Reshaping a minibinder against a YceI family protein

The starting design was a helical minibinder of 65 residues, and it had no reliably predicted way of sitting on its target, a YceI family protein from Methylicorpusculum. Every effect described here rests on a computed assessment of a predicted structure, and nothing was measured.

Target sequence: MKKLLILMLLTASPLFAADWTLSSKESTFNFMSTKNAAVTELHTFQNISGEINGDKGKLNIDLASVETQIPIRNDRMKEHLFDTKQFPQATVELNLAPNVFESLQKAGSMTDLPVKANLGLHGMKKEISAKLRIIKLADNKFVASTLEPILLIPGDFGLEPGLKKLMEIAKLNSITNSVPVTFSLVFEKK

Starting binder: MSVDDLSDDEAFMVFMNYHAEHRHLSPAAREILREVQQTTNPKQLKAVVKKHEGVLAEYIGRLKR

Each variant was made from the working design, the best one up to that point, and compared with it. All swaps are in the binder.

The first variant combined M16E and A20G in helix 1 with N41W in a loop, and it ranked lower. Like the start, it had no dependable placement, so contacts cannot explain the difference. Glycine tends to loosen a helix, which may have contributed.

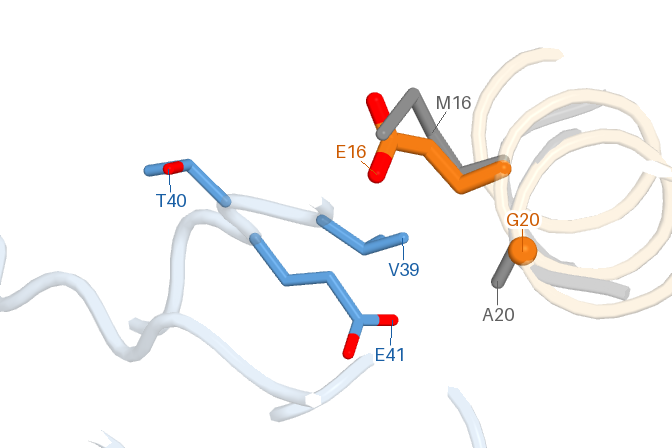
M16E and A20G near target V39, T40 and E41, with the old binder overlaid on the new pose, old side chains in gray, new ones in orange and target residues in blue. Dashes in these pictures mark polar contacts in a single prediction; only those that persist from model to model count as bonds in the text.

F12Y and M13E in helix 1, together with L33F in helix 2, ranked higher. The binder now had a defined position. Its Y12 nestled among the target's I72, R76, I169 and A170, its E13 lay against target K171, and its F33 covered target Q69 and I70. Aromatic rings suit such largely nonpolar patches, and glutamate complements lysine, though the credit cannot be divided among the swaps. This became the working design.

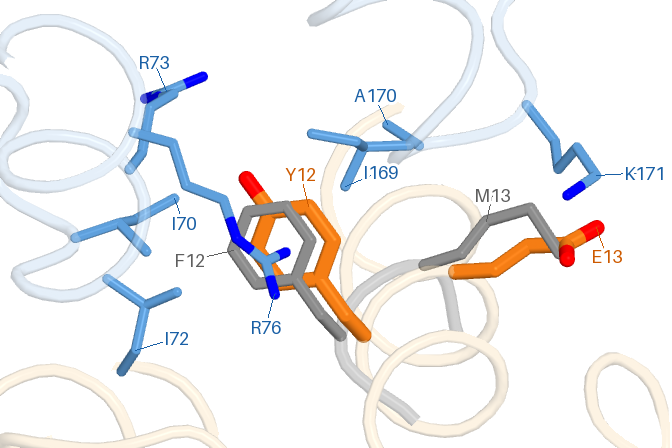
F12Y and M13E with target I70, I72, R73, R76, I169, A170 and K171.

A variant with D9E in helix 1, V36F in helix 2 and T40I in the following loop ranked far worse and could not be placed reliably. Binder D9 had formed a salt bridge with target R76. Binder V36 had only grazed target I70 and P71, and binder T40 had brushed target I72 and D75. A longer acid may have misaligned the bridge, or the new ring may have crowded the interface.

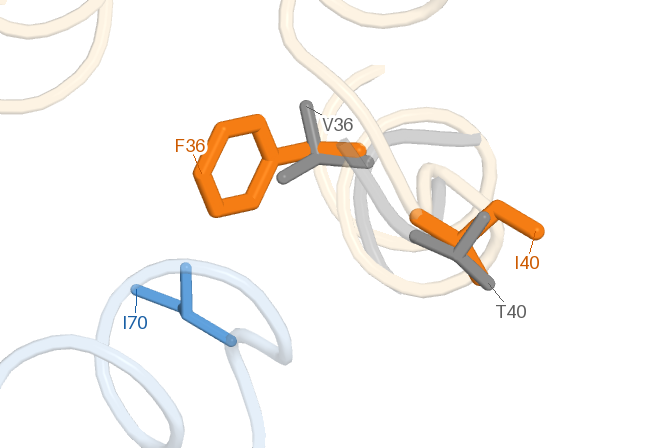
V36F and T40I near target I70, with the variant overlaid on the earlier design's pose.

Y12D and H19D, both in helix 1, were expected to hurt greatly. The pose became uncertain, and the likely reasons are chemical. Aspartate cannot fill the space the tyrosine occupied between target I72 and I169. Binder H19 had hydrogen-bonded to target E41, which would tend to repel an acid.

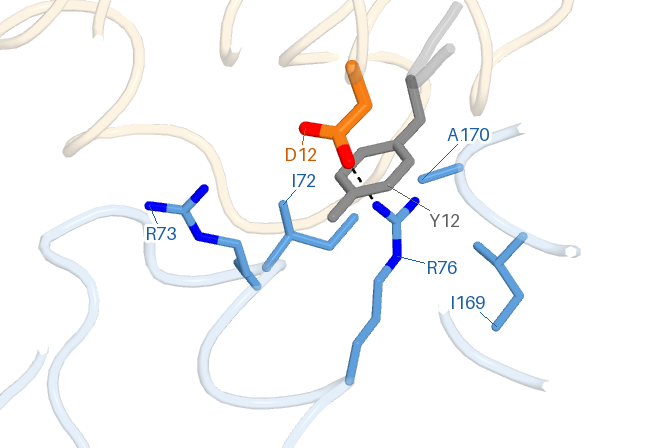
Y12D with target I72, R73, R76, I169 and A170.

On its own, A20M in helix 1 ranked far higher. The alanine had reached only target V39, whereas methionine also lay against target K35 and L172. Its long, flexible, nonpolar side chain probably filled space that had been empty. The neighbours gained too: binder M16 met target A170, binder N17 hydrogen-bonded to that residue's backbone, and binder R23 settled against target V39. The working design took on M20.

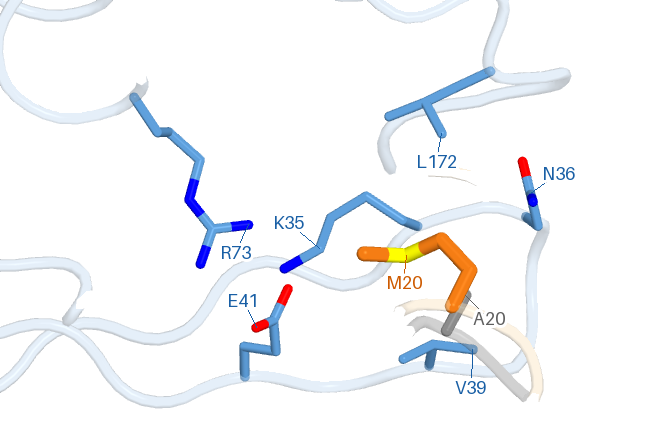
A20M with target K35, N36, V39, E41, R73 and L172.

With D9Y and M16Y in helix 1 and Q37R in helix 2, the binder underperformed badly in silico. No trustworthy pose remained. Tyrosine at position 9 gave up the charge that paired with target R76, and a rigid ring may not have fitted where binder M16 had rested against target R73 and A170. Binder Q37 had merely skimmed target Q69 and P71, so its part is unclear.

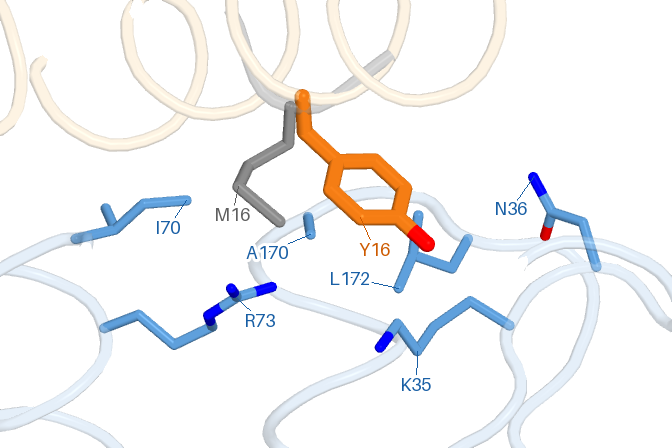
M16Y with target K35, N36, I70, R73, A170 and L172, the variant overlaid on the earlier design's pose.

M20E, the loop swap N41D and L45F in helix 3 together ranked much lower. Glutamate at position 20 kept target V39 but let go of K35 and L172, suggesting that a charge was a poor substitute for methionine even with a lysine nearby. Binder Y12 lost target I169, and binder M16 traded target R73 and A170 for I70. Binder positions 41 and 45 still met target I72 much as before.

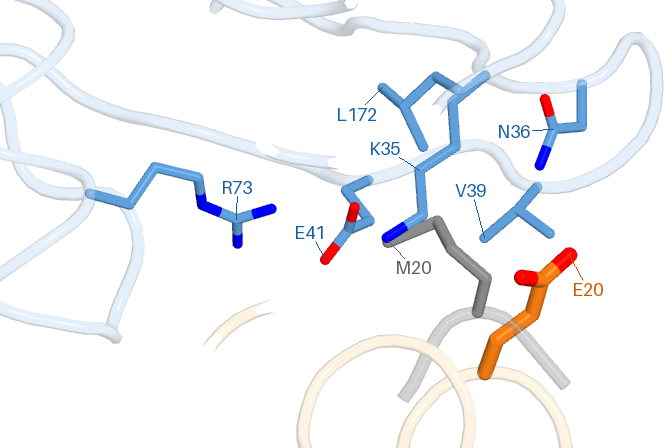
M20E with target K35, N36, V39, E41, R73 and L172.

Y12W and F15Y in helix 1, combined with N41V, ranked far worse, and the binder lost its settled position. Tryptophan may have been too large for the tyrosine's niche around target I72 and I169. Binder F15 had leaned on target I70, a nonpolar side chain with nothing to offer an added hydroxyl. Binder N41 had only brushed target I72.

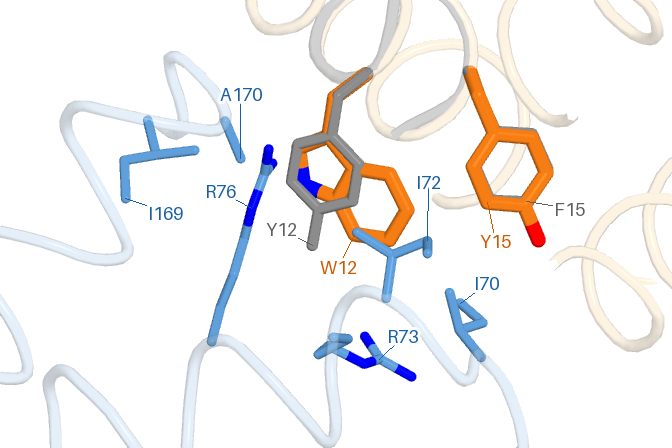
Y12W and F15Y with target I70, I72, R73, R76, I169 and A170, the variant overlaid on the earlier design's pose.

The pair Q37V and N41H was expected to hurt severely and left the placement in doubt. Both original residues had made only glancing contact, Q37 with target Q69 and P71 and N41 with target I72, so the contacts do not explain so large a drop. An effect on the binder's own shape is possible, since valine is less at home in a helix than glutamine.

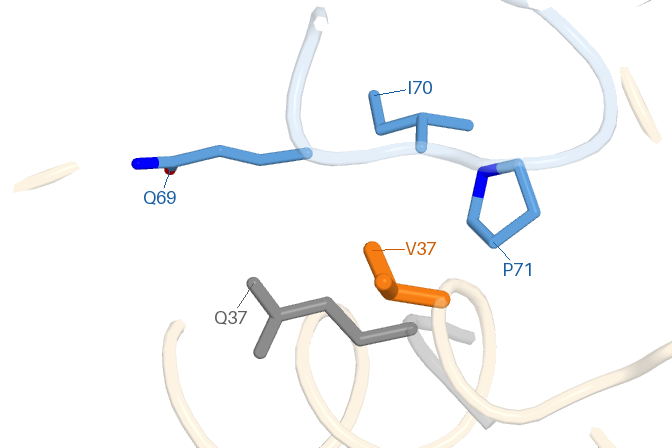
Q37V with target Q69, I70 and P71, the variant overlaid on the earlier design's pose.

L45K, alone in helix 3, ranked far lower. The leucine had rested against target I72, and with lysine in its place the model found no convincing pose. Putting a charge into this nonpolar contact was probably costly.

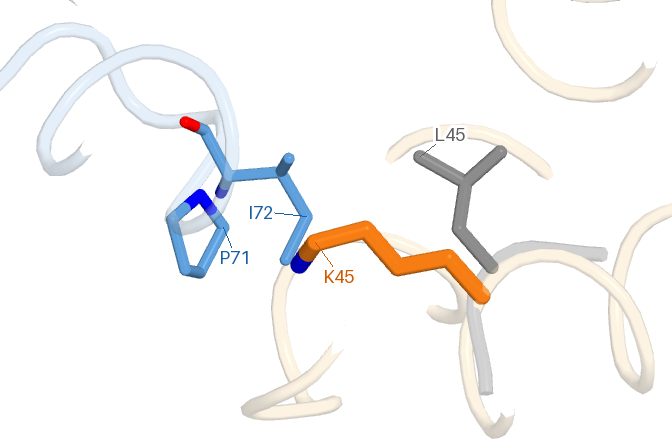
L45K with target P71 and I72, the variant overlaid on the earlier design's pose.

Combining M16D and M20Q with the loop swap T39W gave a much worse ranking and no dependable pose. The methionines had covered a stretch from target R73 and A170 to K35, V39 and L172, and polar replacements likely matched it poorly. Tryptophan also added bulk where binder T39 had just skirted target P71 and I72.

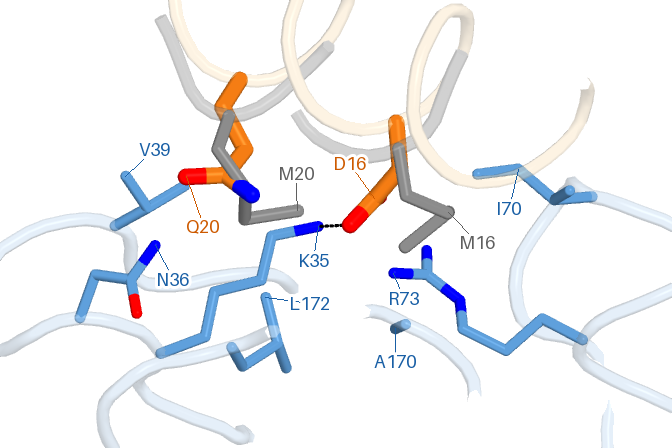
M20Q and M16D with target K35, N36, V39, I70, R73, A170 and L172.

N17Q in helix 1, paired with T40R in the loop, outperformed the working design in silico. Asparagine had hydrogen-bonded to the backbone of target A170, and the longer glutamine reached the backbone of K171 as well. Binder R40 stayed in light contact with target I72 and D75, as the threonine had, while binder M16 lost target R73. The added backbone bonding is a plausible cause, although neither swap was tried alone. Both were carried forward.

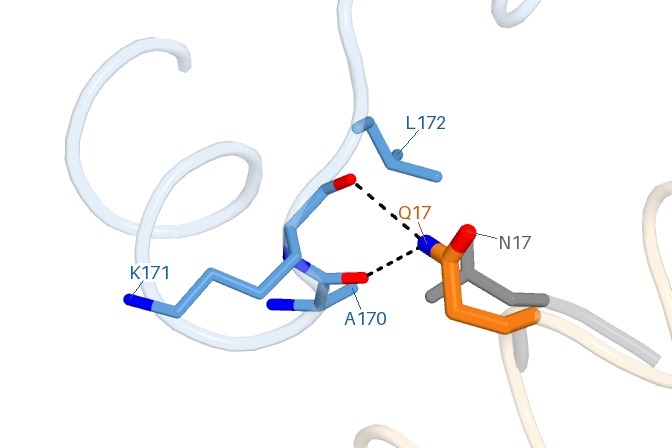
N17Q with target A170, K171 and L172.

The single swap E13D ranked far worse. Aspartate kept the negative charge and still lay against target K171, so the contacts do not account for the loss. Its shorter reach or its weaker preference for helices could be responsible.

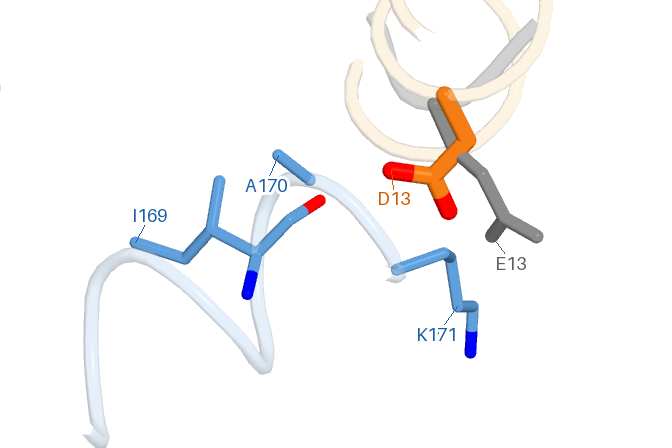
E13D with target I169, A170 and K171.

F33I by itself underperformed by a wide margin in silico. Phenylalanine had covered target Q69 and I70, but isoleucine made no lasting contact with the target, and binder M16 regaining target R73 did not compensate. The position seems to need the reach and flat face of a ring as well as a nonpolar character.

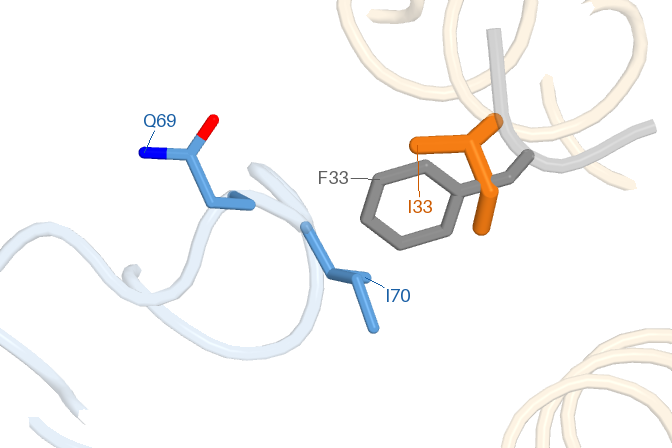
F33I with target Q69 and I70.

Y12F together with L45I ranked much lower. Phenylalanine retained target I72, I169 and A170 but lost R76, hinting that the tyrosine's hydroxyl mattered. Isoleucine still met target I72, though it branches closer to the backbone than leucine and may have fitted differently. Either swap could have caused the drop.

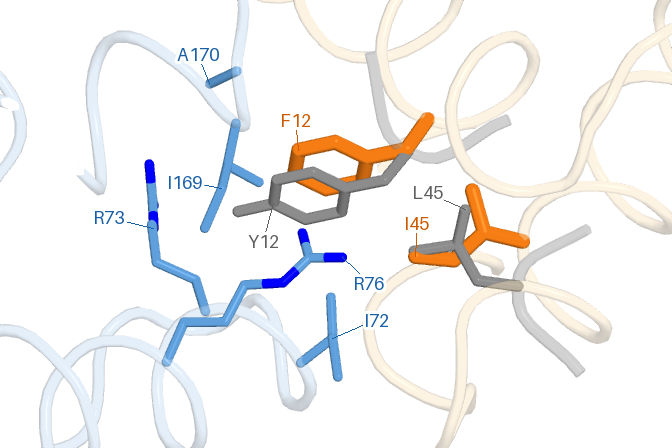
Y12F and L45I with target I72, R73, R76, I169 and A170.

The best design overall was the variant that added N17Q and T40R to the earlier F12Y, M13E, L33F and A20M. It ranked far higher than the start, and its interface was predicted with confidence.

Final binder: MSVDDLSDDEAYEVFMQYHMEHRHLSPAAREIFREVQQTRNPKQLKAVVKKHEGVLAEYIGRLKR

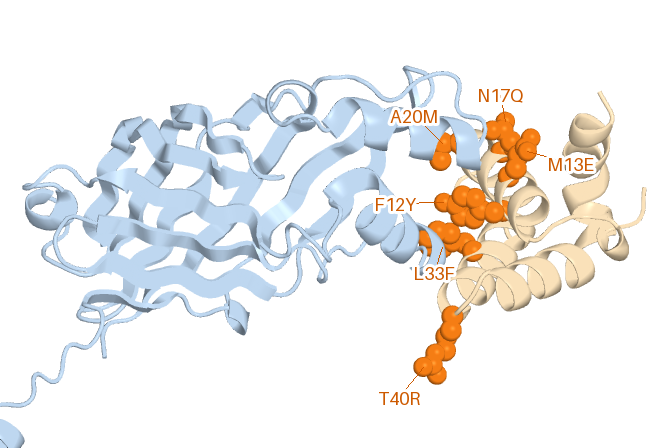
The final complex, with the target in pale blue, the binder in pale orange and side chains that differ from the start as orange spheres.

Against this target, the predictions favor a binder whose first helix carries most of the interface and presents well-fitted nonpolar side chains. That means tyrosine at binder position 12 among target I72, R76, I169 and A170, phenylalanine at 15 against target I70, methionine at 16 against target A170, and methionine at 20 across target K35, V39 and L172. The other helices support it, with an aromatic ring at binder position 33 over target Q69 and I70, and with binder P42 and L45 against target I72. Swaps made alone give the clearest evidence, and they back M20, F33, L45 and E13.

Around these contacts, the favored design has polar partners of particular lengths: binder D9 for target R76, binder E13 for target K171, binder Q17 for the backbone of target A170 and K171, and binder H19 for target E41, with binder R23 lying against target V39. The predictions argue against a charge at binder position 45 and, less directly, against charges at 12, 16 and 20 or bulkier rings at 12 and 16. They also warn against treating similar side chains as interchangeable, since a shorter acid at 13 or a branched aliphatic residue at 33 was enough to bring a steep fall in rank.